Scientist: The target is Baculoviral IAP repeat-containing protein 7-B-like, from Lingula unguis.

Target sequence: MRVEDFAVDALFAGPAYPQFTDICNRRATFGTWPLFLPELPDKLQAAGFFYTGFCDYVTCFYCGGQLRNWEDEGGSLTNVAWLEHARWVPRCPFLIAEKGQQFIDMVQSIYPPK

Starting antibody Fv, numbered sequentially along each chain: VH: DVQLQESGPSLVKPSQTLSLTCSVTGDLLIFGPWSWIRKFPGNRLEYMGYVHIFLPPFYNPSLKSRISITRDTSKNQYYLDLNSVTTEDTATYYCANLQRGYWGQGTLVTVSA VL: DIVLTQSPATLSVTPGNSVSLSCRASQSVSKWFHWYQQKSHESPRLLIKYAKTLESGIPSRFSGSGSGTDFTLSINSVETEDFGMYFCQQSDDMPITFGGGTKLEIK

Predicted complex (target, then binder):
């Protein structure tokens, strides 16, 4: 599990990886994504993530937060990528803008980080 | 049809810097890590490190900071520099993209006085 | 570093027979585990990725099993082109590490 290890100043300075602001550029990184996790790429790119090419590590284009150890929830309609984004990096400006503080507060209440 | 090709000297003297080039055709260096791996006499493989276009490089600590891996995206090449070599650095050197299963043909480098 | 221990070091087989090659990791690598073949004067060739997934273009007589720490490569009905070295590799943690190899040779 990746910890939040980015400076708050970096969040206010704009996206950490500006080239991945465009979702099409994020989608392009998933070409080597592990085949045993086939449903995750669409969810991950929508939640701001791009694939680094290592295991199942993904990085948010804005906050730079890195997450791994994804599970295939088979048939789930819940976007686990937004859930884990809100769980581990609740102050990400992209997350706040896209999902709102109420969603983040709910996730933090139900699924607090350790 | 992706091809990786190592090039550089086959003989290097102790204490010099070993410099190799990996030329990539059929794919661009912009996705995933691009690695250097060496195989010693006796078939032991050692992962040396990678370069990544938007992440910091990784270098195996076993190489004690003697290693540098760099890239030139305009030439679609990446490079290995291993300084202060000894005879223990004699090996076949491969460039590779492990995520895609691509390996170069390998180049034998002998370190000898 | 994660140590991968392959056994046996050498395996002699008559073509047509089936074999299994073993690799054990010093700690769990989950499914971040791969098998390679390397014939004389060739580069390594990826056979199996993620413990069990057959790489495109690899014959179906090859299969992989296991997860965590114990992994097996199976070759059903060995063919003469299968002789050579086989390496396991983990990618769960840096540095990436390889097993010492198993030499598959004709009996």
């Amino acid at each position: 599990m990746r910890v939040e290890d980015f400076a708050v100043d970096a969040l206010f300075a704009g996206p950490a990886y500006p080239q991945f602001t465009d979702i099409c550029n994020r989608r392009a990184t998933f070409g080597t994504w592990p085949l045993f996790l086939p449903e995750l790429p669409d969810k991950l790119q929508a939640a701001g993530f791009f694939y680094t090419g290592f295991c199942d590590y993904v990085t948010c284009f804005y906050c730079g937060g890195q997450l791994r150890n994804w599970e295939d929830e088979g048939g789930s309609l819940t976007n686990v990528a937004w859930l884990e984004h809100a769980r581990w990096v609740p102050r990400c400006p992209f997350l706040i803008a896209e999902k709102g503080q109420q969603f983040i507060d709910m996730v933090q209440s139900i699924y607090p980080p350790k | 049809d992706v091809q990786l090709q190592e090039s550089g000297p086959s003989l290097v003297k102790p204490s010099q810097t070993l410099s190799l080039t990996c030329s990539v055709t059929g794919d661009l260096l912009i996705f995933g890590p691009w690695s250097w791996i060496r195989k010693f006499p006796g078939n032991r493989l050692e992962y040396m490190g990678y370069v990544h276009i938007f992440l910091p490089p990784f270098y195996n600590p076993s190489l004690k900071s003697r290693i540098s891996i760099t890239r030139d995206t305009s030439k679609n090449q990446y490079y290995l520099d291993l300084n202060s070599v000894t005879t223990e650095d004699t090996a076949t050197y491969y460039c590779a993209n492990l995520q895609r299963g691509y390996w170069g043909q390998g180049t034998l480098v002998t370190v000898s006085a | 570093d994660i140590v991968l221990t392959q056994s046996p070091a050498t395996l002699s087989v008559t073509p047509g027979n089936s074999v299994s090659l073993s690799c054990r990791a010093s700690q769990s690598v989950s499914k971040w585990f791969h098998w390679y073949q390397q014939k004389s004067h060739e580069s390594p060739r990826l056979l199996i990725k993620y413990a069990k997934t057959l790489e495109s273009g690899i014959p179906s007589r090859f299969s992989g099993s296991g997860s965590g720490t114990d992994f097996t490569l199976s070759i059903n009905s060995v063919e003469t082109e299968d002789f050579g070295m086989y390496f396991c590799q983990q990618s769960d943690d840096m540095p990436i590490t390889f097993g010492g190899g198993t030499k598959l040779e004709i009996k």

All structures and binding effects here are computed predictions, not measurements.

Scientist: What do Tyr50Gln and His52Ser do in VH CDR2?

Colleague: They bring a large predicted loss. VH Tyr50 rests against target Phe54, and VH His52 hydrogen-bonds to the backbone of target Thr52. The smaller replacements may not reach these partners, but the variant cannot be placed reliably.

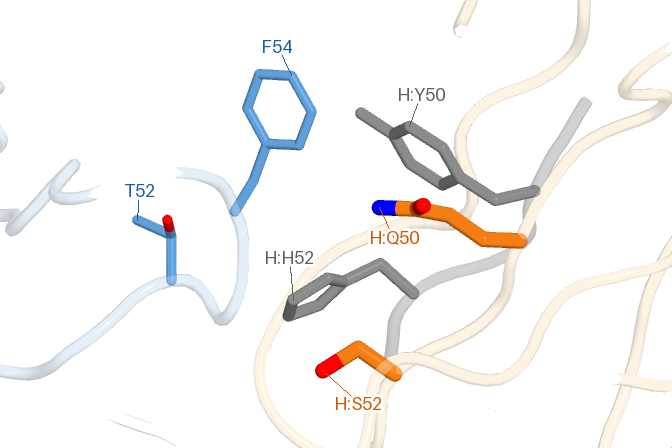
VH Tyr50Gln and His52Ser near target Thr52 and Phe54, with old side chains gray, new ones orange and target residues blue. These views use one predicted model apiece and draw its polar contacts as dashes; the description keeps to bonds found in a majority of the models.

Scientist: And VL Lys49Arg, in the framework, with VL Asp92Tyr in CDR3?

Colleague: Predicted binding is essentially unchanged. VL Lys49 only grazes target Leu35, and arginine finds no steady partner. VL Tyr92 keeps the backbone hydrogen bond to target Arg68 and lies against it, while the salt bridge passes to VL Asp93, perhaps compensating.

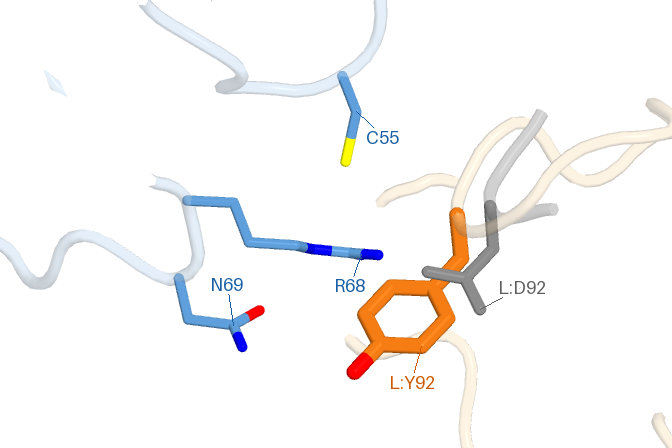
VL Asp92Tyr beside target Cys55, Arg68 and Asn69.

Scientist: What about VH Pro33Lys in CDR1 with VL Ser91Glu in CDR3?

Colleague: The predicted effect is strongly negative. VH Pro33 sits against target Gly53 and Phe54, and VL Ser91 brushes target Cys55. No dependable pose emerges, but long charged side chains may suit these uncharged neighbours poorly.

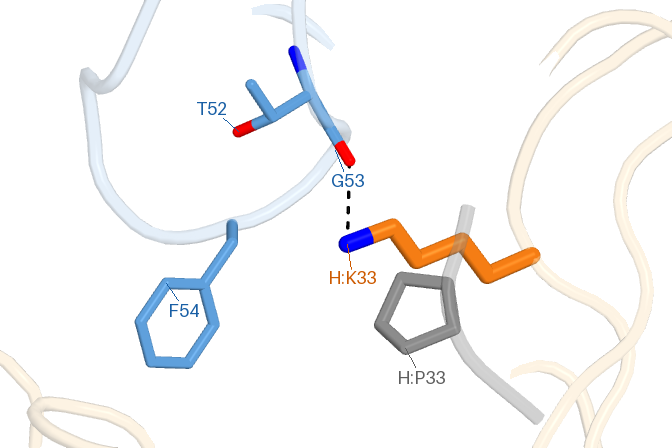
VH Pro33Lys beside target Thr52, Gly53 and Phe54.

Scientist: How does VL Trp32Phe, in CDR1, fare?

Colleague: It is predicted to improve binding and enters the parent sequence. Phenylalanine keeps tryptophan's contacts with target Pro34, Phe36, Cys55 and Asp56. The smaller ring may let the interface resettle: VL Thr53 reaches target Leu35, VL Asp93 pairs with target Arg68, and VL Ile96 meets target Phe54 as VH Pro33 and Tyr50 leave it.

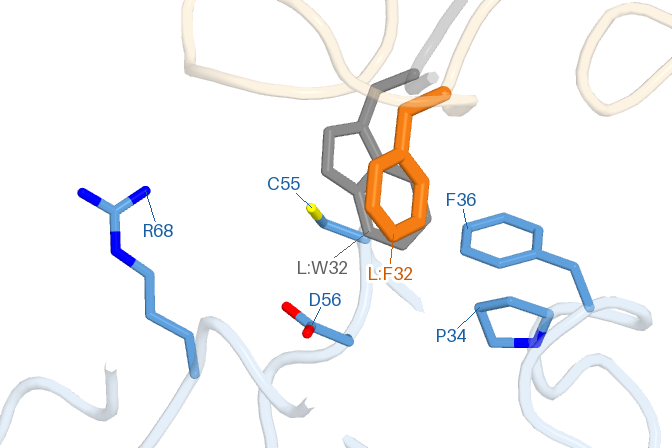
VL Trp32Phe among target Pro34, Phe36, Cys55 and Asp56.

Scientist: What happens with Gln99Asp in VH CDR3?

Colleague: A large predicted loss, with no reliable pose. VH Gln99 lies against target Thr32 and Gly53, hydrogen-bonding to target Tyr51 and the Gly53 backbone. Aspartate is shorter and lacks the amide donor, which may matter in this parent sequence.

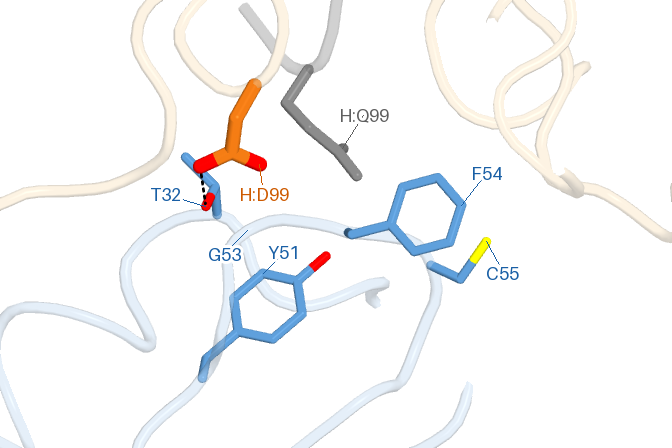
VH Gln99Asp near target Thr32, Tyr51 and Gly53.

Scientist: And VH Leu55Ile, in CDR2, with VL Phe32Asp?

Colleague: They are predicted to impair binding severely. VH Leu55 nestles against target Tyr17, Phe50 and Thr52, while VL Phe32 covers target Pro34 and Phe36. Aspartate would remove that ring and put negative charge near target Asp56, though without a trustworthy pose this remains a guess.

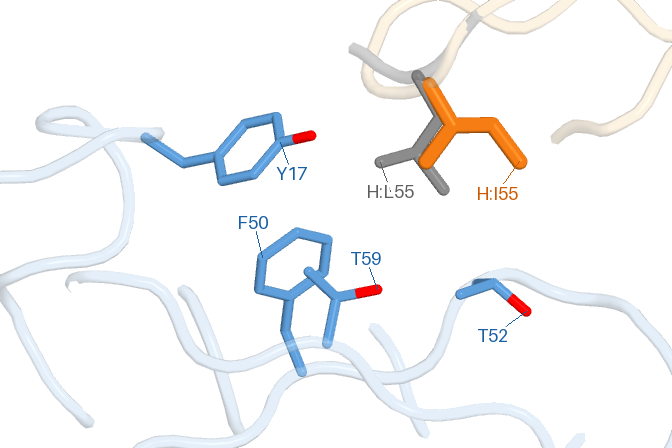
VL Phe32Asp's companion, VH Leu55Ile, laid onto the parent pose near target Tyr17, Phe50 and Thr52.

Scientist: What of VH Phe31Arg, in CDR1, with VL Ser91Asp?

Colleague: Again the predicted loss is large, and the placement uncertain. VH Phe31 leans on target Thr29 in a helix, and VL Ser91 skims target Phe54 and Cys55. Either new charge could be costly to bury.

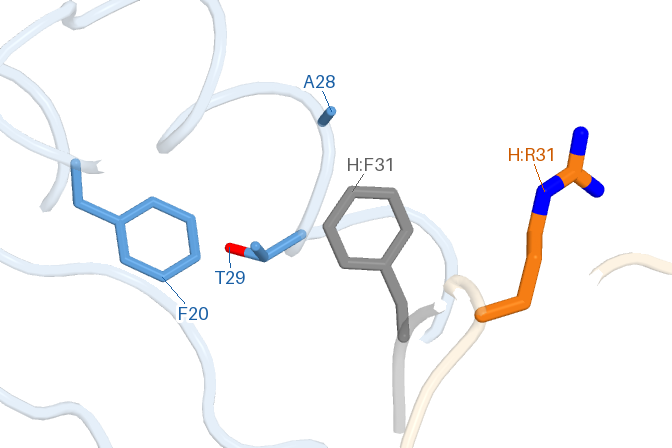
VH Phe31Arg near target Phe20, Ala28 and Thr29.

Scientist: Next, VH Phe54Tyr in CDR2 with VL Ser30Lys in CDR1?

Colleague: The predicted effect is positive, and both join the parent sequence. VH Tyr54 preserves the ring's contacts with target Gln19 and Phe20. Where VL Ser30 grazes target Phe36, the longer lysine hydrogen-bonds to target Asn69. That bond may help, but neither substitution is isolated.

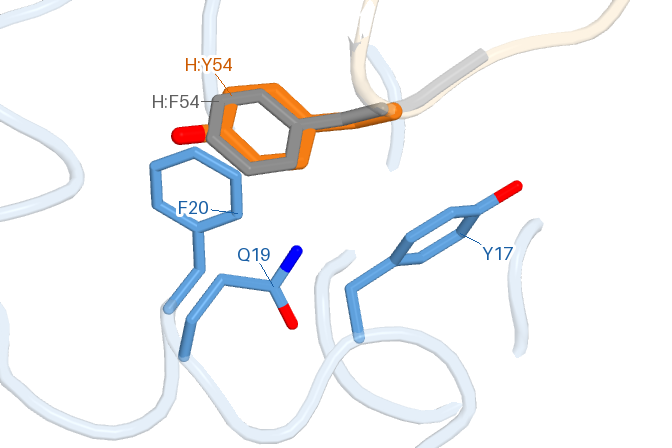
VH Phe54Tyr beside target Tyr17, Gln19 and Phe20.

Scientist: What if VH Gln99Asp comes with VL Ser91Ala?

Colleague: That gives a predicted loss. VH Asp99 hydrogen-bonds to target Thr32 in place of glutamine's bond to the Gly53 backbone. VL Ala91, like serine, makes only glancing contact. VH Leu55 gains target Thr59 and VH Phe31 loses target Ala28, leaving the cause unclear.

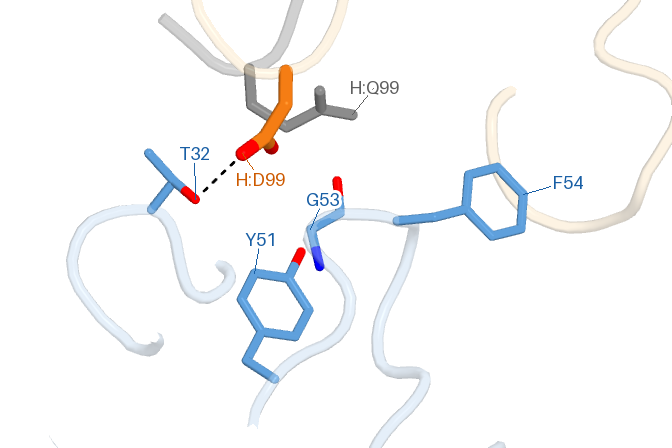
VH Gln99Asp near target Thr32, Tyr51, Gly53 and Phe54.

Scientist: And VL Lys31Ser, in CDR1, with VL Asp92Tyr?

Colleague: The predicted effect is sharply negative, with no credible pose. VL Lys31 lies along target Phe36, whereas VL Asp92 now only skirts target Arg68 and its neighbours. Since tyrosine was tolerated earlier, I suspect the loss of lysine's long carbon chain, though the parent sequence has changed too.

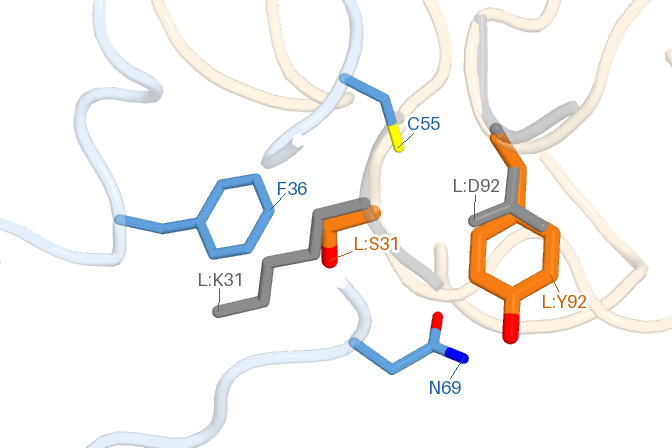
VL Lys31Ser and Asp92Tyr laid onto the parent pose near target Phe36, Cys55 and Asn69.

Scientist: How about VL Lys31Met with VL Tyr50Asn in CDR2?

Colleague: These are predicted to impair binding. Methionine keeps lysine's contact with target Phe36. VL Tyr50 spans target Pro34, Leu35 and Phe36, but asparagine reaches only Phe36, and VL Thr53 loses Leu35 as well. Reduced coverage of this hydrophobic loop is a plausible cause.

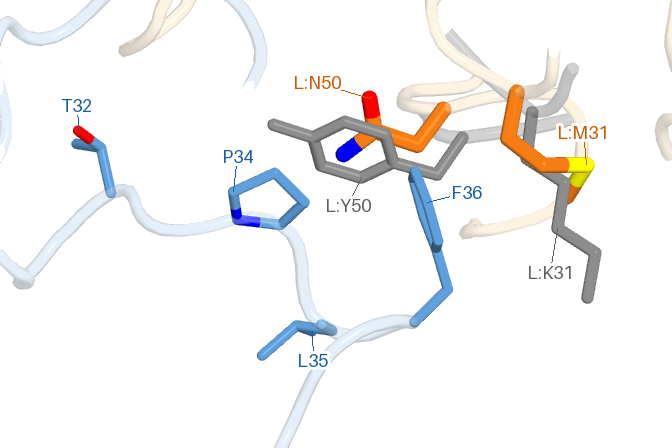
VL Lys31Met and Tyr50Asn beside target Pro34, Leu35 and Phe36.

Scientist: What do VH Tyr54Ile and Leu55Asn do together?

Colleague: A large loss is predicted, and the complex becomes uncertain. The pair removes the ring against target Gln19 and Phe20 and puts a polar amide where leucine meets target Tyr17, Phe50 and Thr52. This aromatic-rich patch probably prefers the original packing.

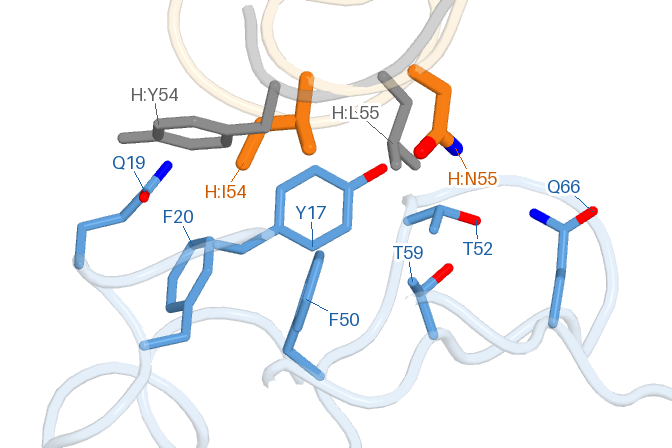
VH Tyr54Ile and Leu55Asn near target Tyr17, Gln19, Phe20, Phe50 and Thr52.

Scientist: And VH Tyr54Ile with VL Ser91Tyr?

Colleague: The predicted loss is also large. VH Ile54 keeps target Phe20 but trades Gln19 for Tyr17, and VL Tyr91 presses on target Cys55. VH Pro33 regains target Phe54, but VH Phe31 loses target Ala28 and VH Gln99 loses target Thr32. Either substitution might unsettle the fit.

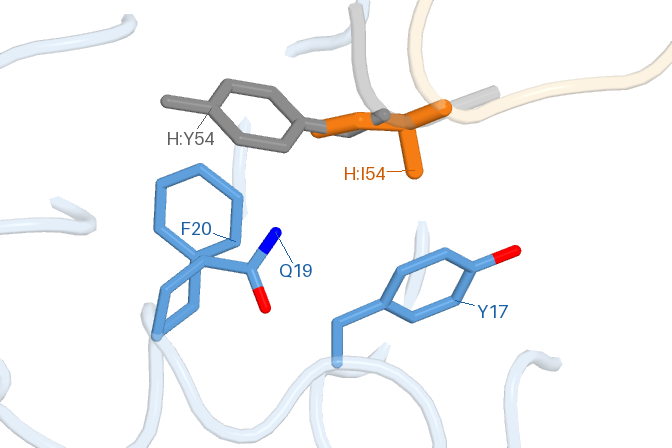
VH Tyr54Ile beside target Tyr17, Gln19 and Phe20.

Scientist: What about VH Leu55Ile with VL Asp93Leu in CDR3?

Colleague: Their predicted effect is negative. Isoleucine, branching closer to the backbone, keeps target Tyr17 and Thr52 but misses Phe50. VL Leu93 gives up the salt bridge to target Arg68 and merely brushes target Phe54. VH Phe31 also loses target Thr29, so several changes may contribute.

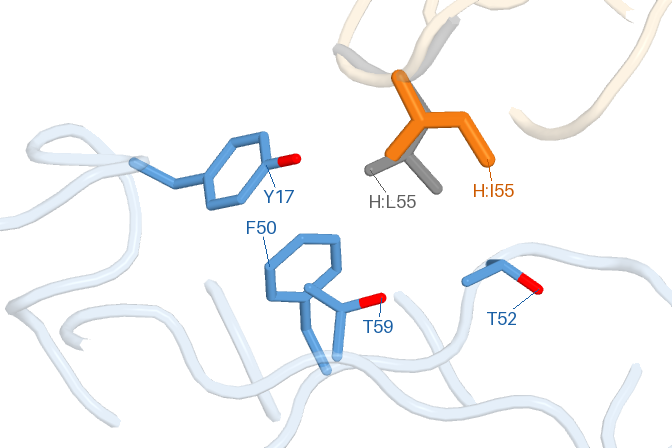
VH Leu55Ile near target Tyr17, Phe50, Thr52 and Thr59.

Scientist: How does VH Gln99Asp fare with VL Asp92Tyr?

Colleague: It is a predicted gain, and both enter the parent sequence. VH Asp99 again swaps the bond to target Gly53 for one to Thr32. VL Tyr92 replaces aspartate's faint contacts with packing and a backbone hydrogen bond to target Arg68. Neither substitution brought a predicted gain in earlier steps, so their value seems to depend on context.

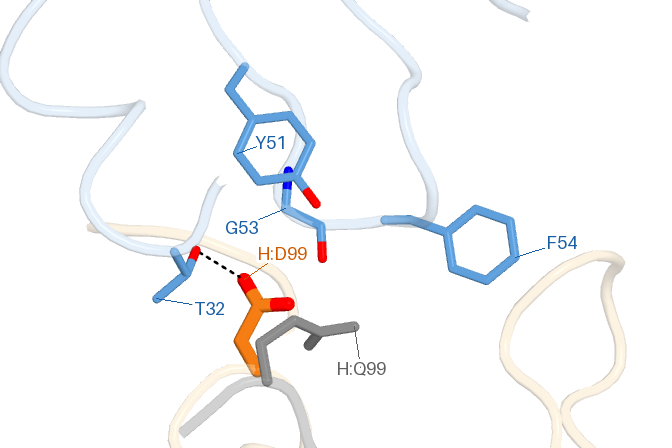
VH Gln99Asp near target Thr32, Tyr51, Gly53 and Phe54.

Scientist: And Asp93Glu with Ile96Val, both in VL CDR3?

Colleague: The predicted effect is neutral, so the parent sequence stays. VL Glu93 loses the salt bridge to target Arg68, and the smaller VL Val96 only grazes target Phe54. The contacts do not explain this tolerance, but neither interaction looks essential here.

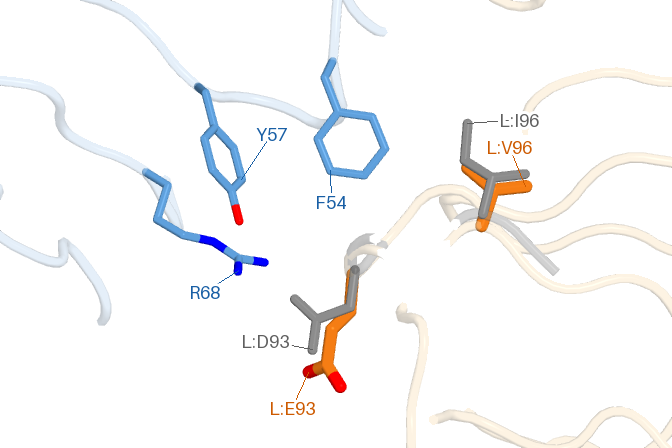
VL Asp93Glu and Ile96Val near target Phe54, Tyr57 and Arg68.

Scientist: What about VH Pro33Gln with VH Gly101Ala in CDR3?

Colleague: Predicted binding hardly moves, and neither is kept. VH Gln33 contacts target Phe54 instead of proline's partner Gly53, perhaps an even trade. VH position 101 has no steady target contact with either residue.

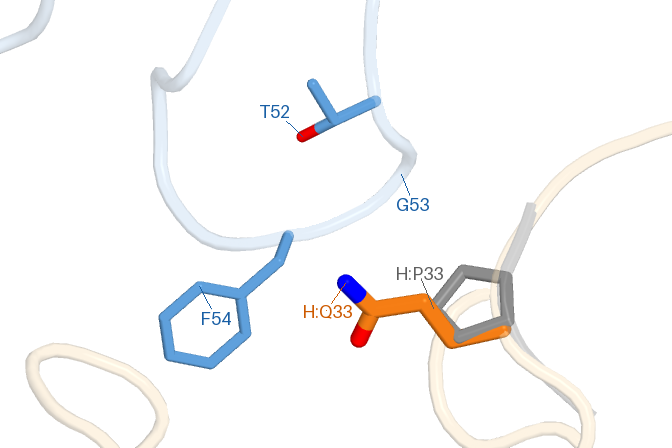
VH Pro33Gln beside target Thr52, Gly53 and Phe54.

Scientist: Which design comes out best overall?

Colleague: The one carrying VH Phe54Tyr and Gln99Asp with VL Ser30Lys, Trp32Phe and Asp92Tyr. It shows a large predicted gain over the start, with moderate confidence in its interface.

Final sequence: VH: DVQLQESGPSLVKPSQTLSLTCSVTGDLLIFGPWSWIRKFPGNRLEYMGYVHIYLPPFYNPSLKSRISITRDTSKNQYYLDLNSVTTEDTATYYCANLDRGYWGQGTLVTVSA VL: DIVLTQSPATLSVTPGNSVSLSCRASQSVKKFFHWYQQKSHESPRLLIKYAKTLESGIPSRFSGSGSGTDFTLSINSVETEDFGMYFCQQSYDMPITFGGGTKLEIK

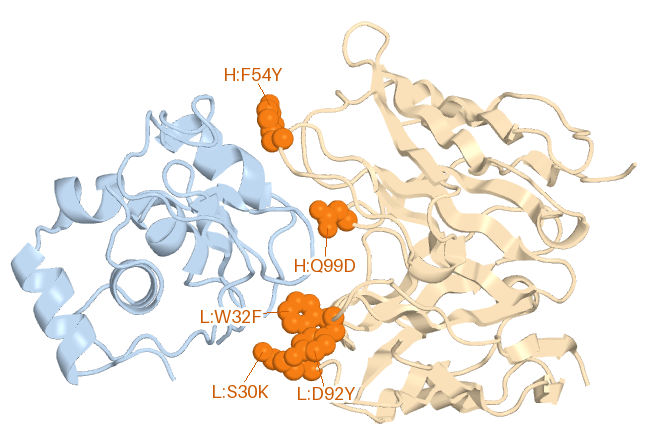
The whole final complex, with the target pale blue, the binder pale orange and side chains that differ from the start as orange spheres.

Scientist: So what does this target want from a binder?

Colleague: The predictions favor aromatic and hydrophobic coverage. Around target Pro34, Leu35 and Phe36, that means phenylalanine at VL 32, tyrosine at VL 50 and probably a long side chain at VL 31. Target Tyr17, Phe20 and Phe50 suit a ring at VH 54 and leucine at VH 55, while VH Phe31 covers target Ala28 and Thr29.

Among polar contacts, the best design keeps VH His52 bonded to the backbone of target Thr52. Its VH Asp99 bonds to target Thr32, but is favored only alongside VL Tyr92, which engages target Arg68.

The predictions argue against aspartate at VH 99 alone, charged or bulky residues at VL 91, and replacing the interface rings with small or charged side chains. Most substitutions come in pairs, so these preferences for individual positions remain inferences.